Nanobody substitutions against a CdiI immunity protein

The target is a CdiI immunity protein domain-containing protein from Burkholderiaceae.

Target sequence: MHPNESALNSPSEKEAGLNSDNLPWIHSFETYVDFISYVLLSAPDDFPYEDFLRDDQQMNLDKAFDELRNGLVFVETRVKGAEILSRLKSLLDDSFLAYQEGNESTAAHLLQDFEAAVLRASR

Starting nanobody, numbered sequentially rather than by an antibody scheme: QVKLEESGGGLVQAGGSLRLSCAASGRTESNPNTGWFRQTPGKERELVAAISWNGRSAHYADSVKGRFTISRDNAKSTVYLQMNSLKPEDTAVYYCAAYDPIEYRFYWGPGTQVTVSS

Predicted starting complex, target first:
Amino acid sequence: MHPNESALNSPSEKEAGLNSDNLPWIHSFETYVDFISYVLLSAPDDFPYEDFLRDDQQMNLDKAFDELRNGLVFVETRVKGAEILSRLKSLLDDSFLAYQEGNESTAAHLLQDFEAAVLRASR
Amino acid sequence: QVKLEESGGGLVQAGGSLRLSCAASGRTESNPNTGWFRQTPGKERELVAAISWNGRSAHYADSVKGRFTISRDNAKSTVYLQMNSLKPEDTAVYYCAAYDPIEYRFYWGPGTQVTVSS
């Protein structure tokens, strides 16, 4: 299901189940994993402008990492321990900081380590 | 739906070169950010190189910087990976991948084997 470019769901977003914070980037474990790879291809500054999104809905580094953090709910159901989840959060935070500091190679490695840990934890 | 297909893999001696191509077909009206990933047995995929939609920005894994060059020809809907000075540790299945923002899906090609003998 694609989000409409129109504001069909904007005035009654709670009733329609959509709002600007709930755009359908991530809605399952599978789309979470897809999104990690999308961030790898786009961070820190190459998030494409999408003409079907409003300007305040465009993806950027900060929003991407907010989505990754909030999307951990889809990973939590698959992990078997708080220690694993804590490590996942640390990898994500470290990757974000590295991107912000301009250490792109380090940031990408950490995000790839994060992805690998997510996939391993779900097995 | 977008379909990606890699070509150009094969067997090459260390120090040699290969050029991989990633052709996109299907819905190709946009030029997404596209990347090359590689995977060796027993390990997760790793990003090798990524190129922005307009071709102006590229990123590389440290292990390939200075040896590999990613480029794109948007008129042909094709992304390339020029691999020079190949090393045995570059041996892997190479996948191209891109995100389709309309489908909210990440698409992978089937992969092409690159084998670098010493």

All structures and binding effects described here are computational predictions, not measurements.

The first candidate makes the substitution F106->L in the binder's CDR3. F106 packs against target D34, S37, Y38 and L41, and its backbone hydrogen-bonds to D34. This variant is predicted to bind better and becomes the current lead. Leucine keeps the backbone bond and the packing on D34 and S37, while binder Y99 gains target D34 and binder P101 gains target W25. A smaller side chain may let the loop settle closer.

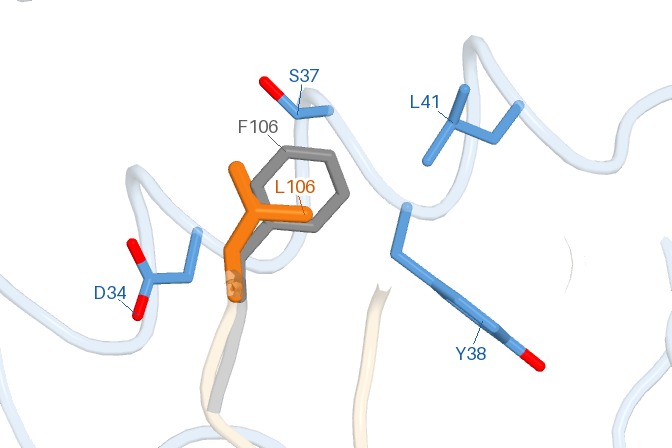
F106->L beside target D34, S37, Y38 and L41, with the old side chain gray, the new one orange and target residues blue. In every panel, a dashed line is a polar contact in that particular model; the text goes by what most predictions agree on, which may be fewer bonds.

Next come P32->S in CDR1 and Y104->R in CDR3. P32 has no stable target contact, and Y104 rests on target W25. With both introduced, predicted binding improves, and they are carried forward. S32 stays unengaged, while R104 keeps W25 and hydrogen-bonds to the backbone of target P24. Arginine's ability to both pack and donate hydrogen bonds is a plausible cause, though the substitutions are not tested separately.

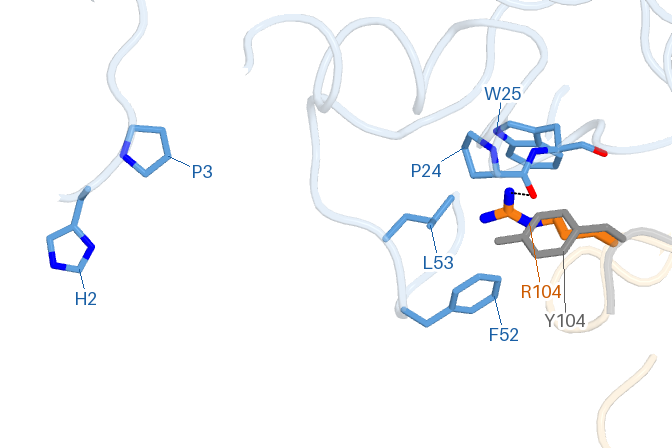
Y104->R with target P24, W25, F52 and nearby residues.

Y99->W enlarges a CDR3 aromatic that lies against target W25 and Y38. The binder with this substitution is predicted to match the current lead, which stays. Tryptophan has the same partners, and binder R105 picks up target T31. The extra ring area appears to add little.

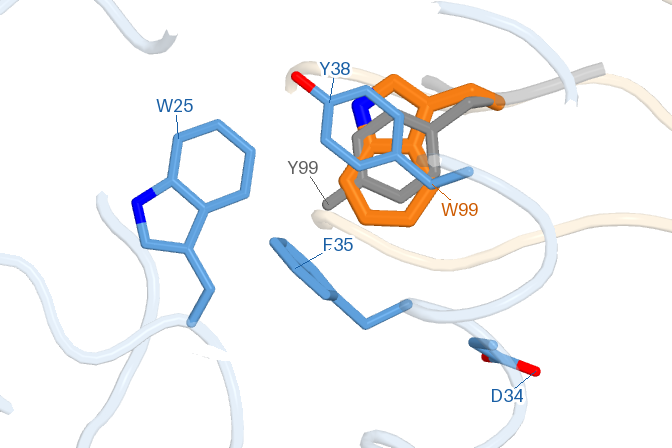
Y99->W with target W25, D34, F35 and Y38.

The next candidate combines Y99->W with W53->P in CDR2 and I102->P in CDR3. Y99 contacts target W25 and Y38, W53 covers target P48, and I102 meets target F52. In the prediction it likely ranks alongside the current lead, and it is not kept. W99 retains its partners, the prolines only graze theirs, and binder L106 loses target S37. The weakened contacts may be dispensable, or other effects may offset them.

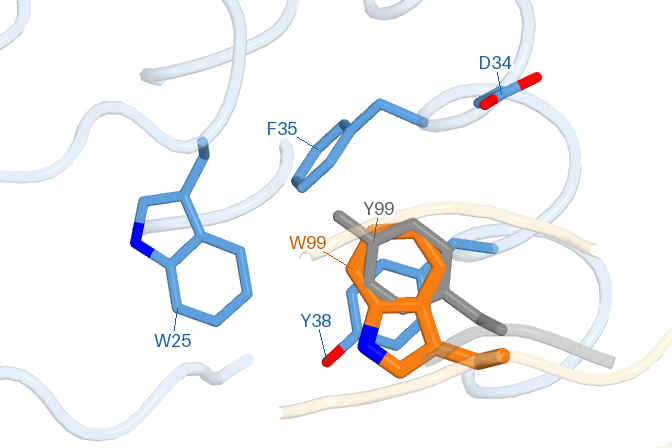
Y99->W in the combined candidate, with target W25, D34, F35 and Y38.

N31->K and N33->F in CDR1 arrive with S52->G in CDR2. N31 has no lasting contact, and S52 sits against target D46. N33 packs on target L41 and P48 and hydrogen-bonds to target S42 and the D46 backbone. This binder is expected to bind far less avidly and is dropped. F33 merely brushes L41, G52 brushes D46, and K31 skims target P48, Y49 and D51. Phenylalanine cannot replace asparagine's hydrogen bonds, which is a likely cost, although no substitution is isolated.

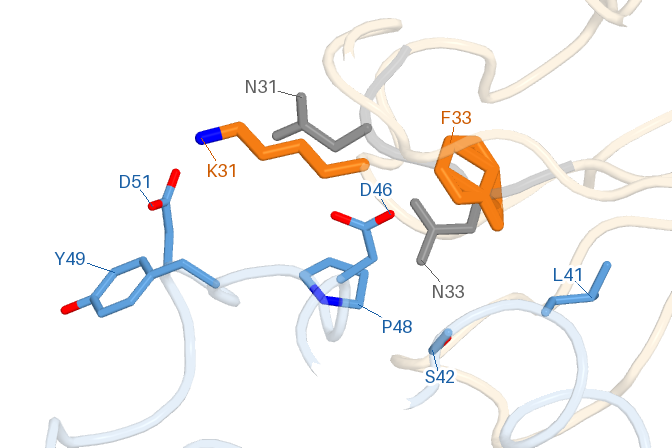
N33->F and N31->K with target L41, S42, D46, P48, Y49 and D51.

P101->G, I102->P and L106->A all fall in CDR3. P101 contacts target E50 and F52, I102 also meets F52, and L106 packs on target D34 and S37, with a backbone bond to D34. The prediction is better binding, making this the current lead. G101 hardly reaches its old partners, but P102 keeps F52 and gains a backbone hydrogen bond to target N19. A106 still holds D34, and binder R104 now also reaches F52. Together the changes may reshape the loop for a closer fit.

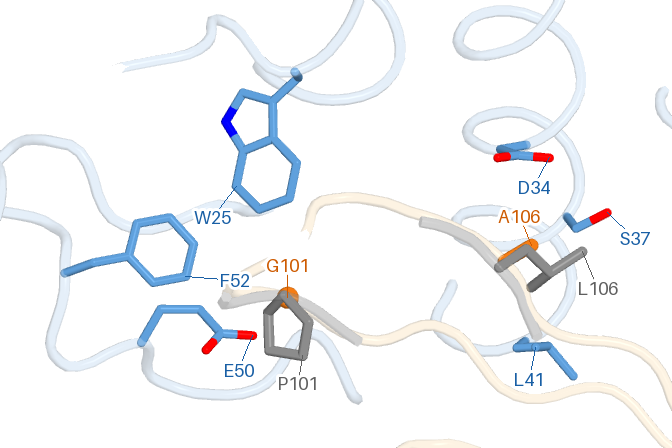
L106->A and P101->G with target W25, D34, S37, L41, E50 and F52.

The following candidate carries S52->G, Y99->R and R104->P. S52 touches target D46, and Y99 lies on target W25, D34 and Y38. R104 now packs on target L23, W25 and F52 and bonds to the L23 backbone. Once these enter the current lead, computed binding declines steeply, so none is kept. R99 leaves W25 and D34 for target P48 and a salt bridge to target E50, keeping Y38. P104 contacts target W25, F35 and Y38, and G52 scarcely meets D46. Binder R105 loses its salt bridge to target E30, and binder N33 loses P48. The new charge pair apparently cannot offset the rearrangement.

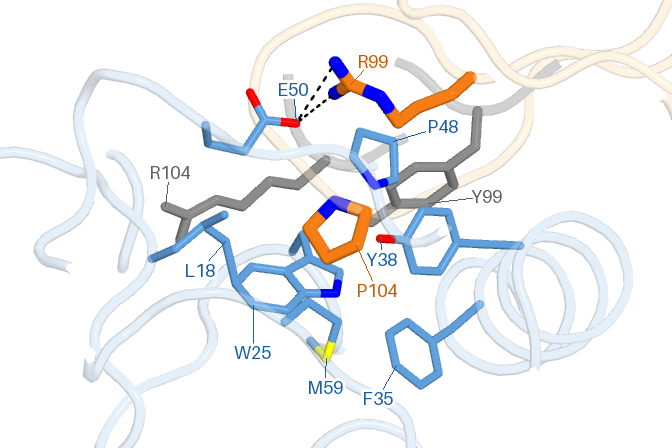
R104->P and Y99->R near target W25, F35, Y38, P48 and E50, with the old binder overlaid on the new pose.

S52->G is then joined by H59->F in CDR2 and A98->T in CDR3. S52 rests on target D46, H59 hydrogen-bonds to target E104, and A98 grazes target L41. This binder is predicted to equal the current lead, which is retained. G52 loses D46, F59 trades the hydrogen bond for packing on target E104, S105 and A108, and T98 remains marginal. Binder N33 adds a bond to the L41 backbone. Glycine at 52 is tolerable here, so it probably does not explain the earlier declines alone.

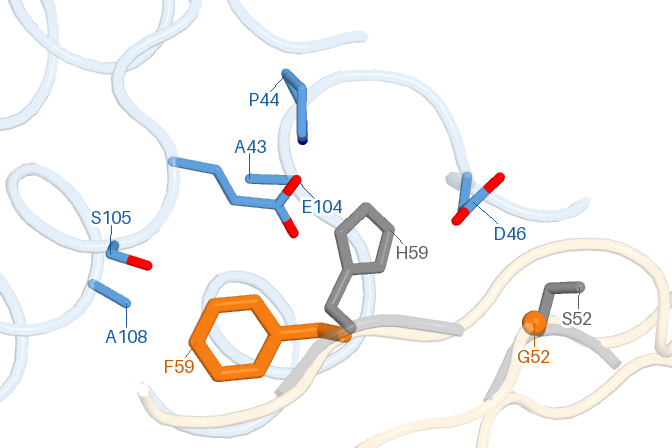
H59->F and S52->G with target D46, E104, S105, A108 and their neighbors.

Another candidate pairs S52->N with Y99->W, replacing residues that contact target D46 and target W25, D34 and Y38, respectively. Its predicted binding likely ranks far below the current lead, and it is discarded. Both positions keep their partners and W99 adds target F35, but the binder's pose shifts. The local contacts do not explain the loss.

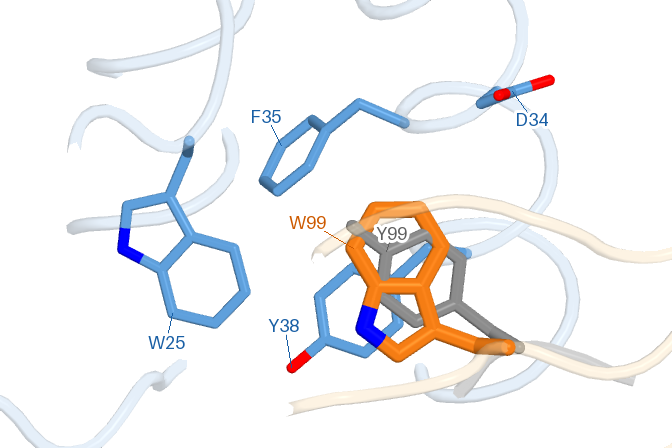
Y99->W from the candidate with S52->N, beside target W25, D34, F35 and Y38.

R104->P on its own replaces the arginine that spans target L23, W25 and F52 and bonds to the L23 backbone. The modelled binder may well bind far less avidly and is set aside. Proline keeps W25 but otherwise moves to target F35 and Y38. Binder N33 and W53 lose target P48, and binder D62 loses its bond to target S105, despite new framework contacts with target S37 and L119. Proline lacks arginine's reach and hydrogen-bond donors, and its rigidity may reposition CDR3. It could also account for the decline in the earlier candidate containing it.

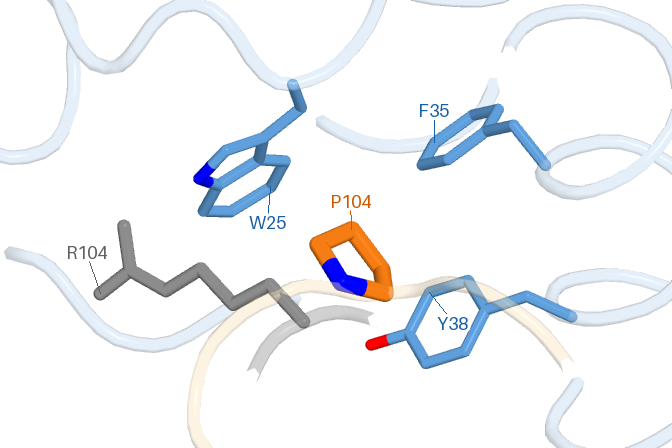
R104->P with target W25, F35 and Y38, the old binder overlaid on the new pose.

Y99->F removes the hydroxyl from the ring lying on target W25, D34 and Y38. This variant is predicted to bind about the same, leaving the current lead in place. All those contacts persist, suggesting that the ring does the work.

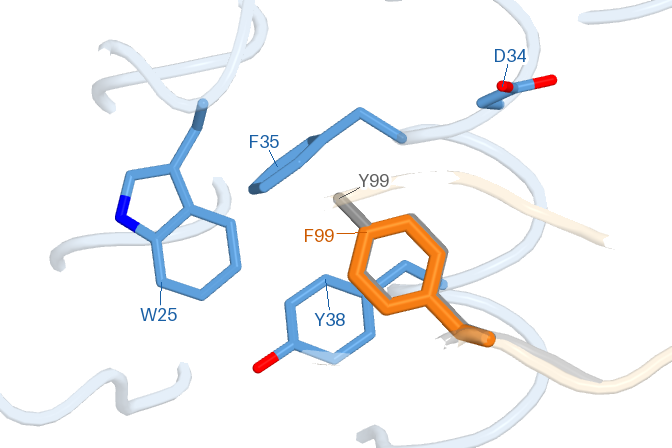
Y99->F with target W25, D34, F35 and Y38.

E29->S in CDR1 comes with S52->N. E29 has no consistent target contact, while S52 adjoins target D46. When the pair is introduced, predicted binding holds steady, and neither is adopted. S29 stays free, and N52 adds a hydrogen bond to D46. Binder N31 gains a bond to the backbone of target Y49, but binder H59 loses its bond to target E104. Since N52 is tolerated here and W99 was on an earlier lead, their joint decline may reflect the combination or the reshaped CDR3.

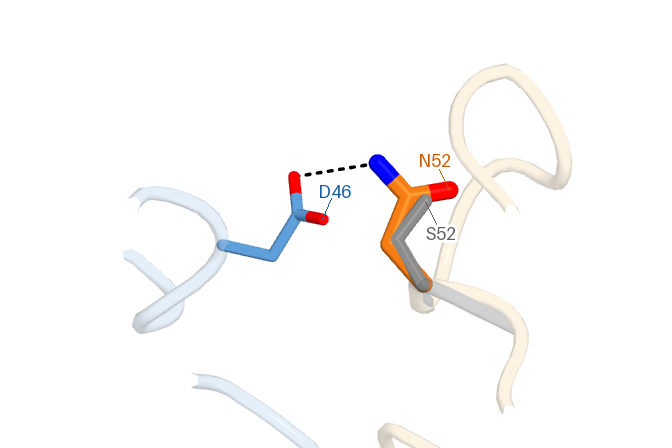
S52->N beside target D46.

S52->L and S57->Y alter the CDR2 serines that respectively pack against and hydrogen-bond to target D46. This binder is predicted to underperform the current lead by a wide margin and is not kept. Neither new residue holds a stable contact, and the pose moves. Binder R45 loses its salt bridge to target E115, binder L47 its backbone bond to target Q112, and binder R105 its packing on target E30. Bulky side chains probably fit poorly around D46, though either could be responsible.

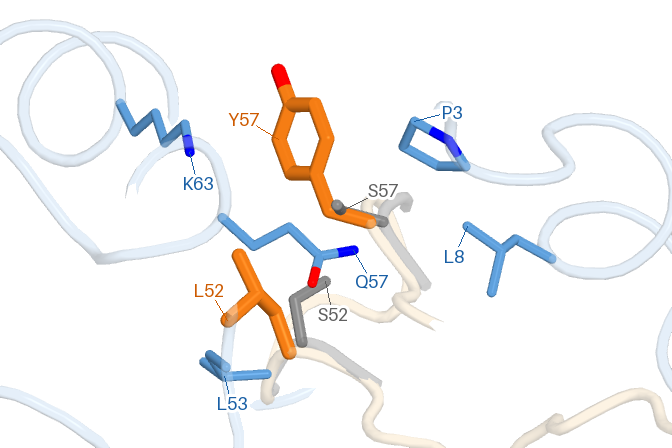
S57->Y and S52->L with target P3, L8, L53, Q57 and K63, the old binder overlaid on the new pose.

Y99->T puts a short, branched side chain where the ring meets target W25, D34 and Y38. By the prediction, it likely ranks far below the current lead, which stands. Threonine keeps Y38 and reaches target L41 but gives up W25 and D34. Despite some gains elsewhere, binder N33 and W53 lose target P48 and binder A50 loses L41. Threonine seems too small to fill the ring's space, disturbing the surrounding fit.

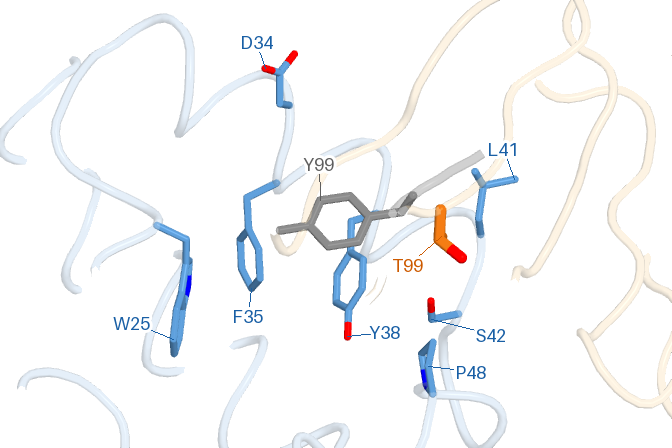
Y99->T with target W25, D34, F35, Y38, L41, S42 and P48.

A98->L enlarges a residue that only brushes target L41. This binder is expected to bind much as before and is not adopted. L98 also makes only glancing contact, although binder Y99 gains target F35. Position 98 appears to contribute little directly.

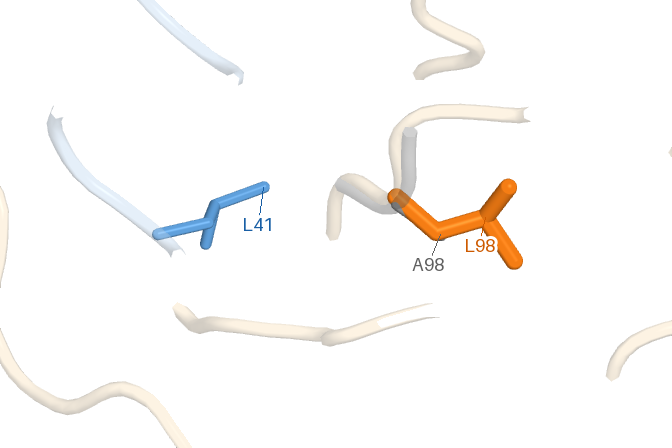
A98->L beside target L41.

The best design overall carries P32->S, P101->G, I102->P, Y104->R and F106->A. It is predicted to bind far better than the starting nanobody, with a confidently modelled interface.

Final sequence: QVKLEESGGGLVQAGGSLRLSCAASGRTESNSNTGWFRQTPGKERELVAAISWNGRSAHYADSVKGRFTISRDNAKSTVYLQMNSLKPEDTAVYYCAAYDGPERRAYWGPGTQVTVSS

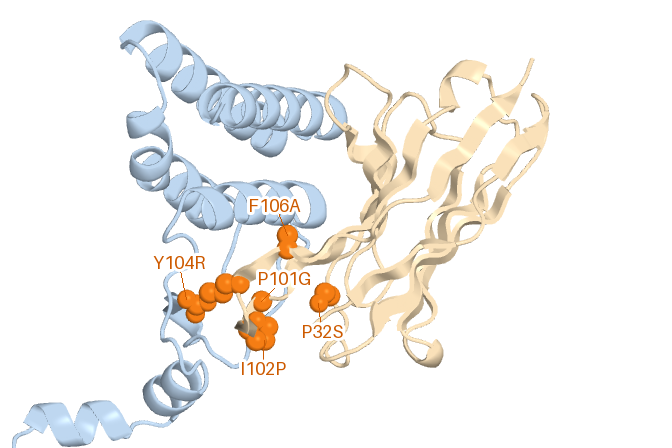
The final complex, with the target pale blue, the binder pale orange and side chains that differ from the start as orange spheres.

Against this target, the predictions favor an aromatic at binder position 99, over target W25, D34 and Y38. Tyrosine and phenylalanine both serve, while tryptophan brings no gain and may depend on context. They favor a long hydrogen-bond donor, arginine, at 104 beside target L23, W25 and F52, with binder R105 pairing with target E30 and D34. Position 106 can be small while its backbone holds D34, and alanine there does well together with G101 and P102.

Outside CDR3, the predictions favor keeping binder N33 for its bonds to target S42 and the D46 backbone, and small polar residues at 52 and 57 beside D46. The framework adds untested contacts: binder F37 on target L41, L47 on target L40 and Q112, and R45 on target E115. The changes to avoid are proline at 104, threonine at 99 and paired bulky residues at 52 and 57. Phenylalanine at 33, arginine at 99 and N52 combined with W99 also warrant caution, as each appears only in a candidate with much weaker predicted binding.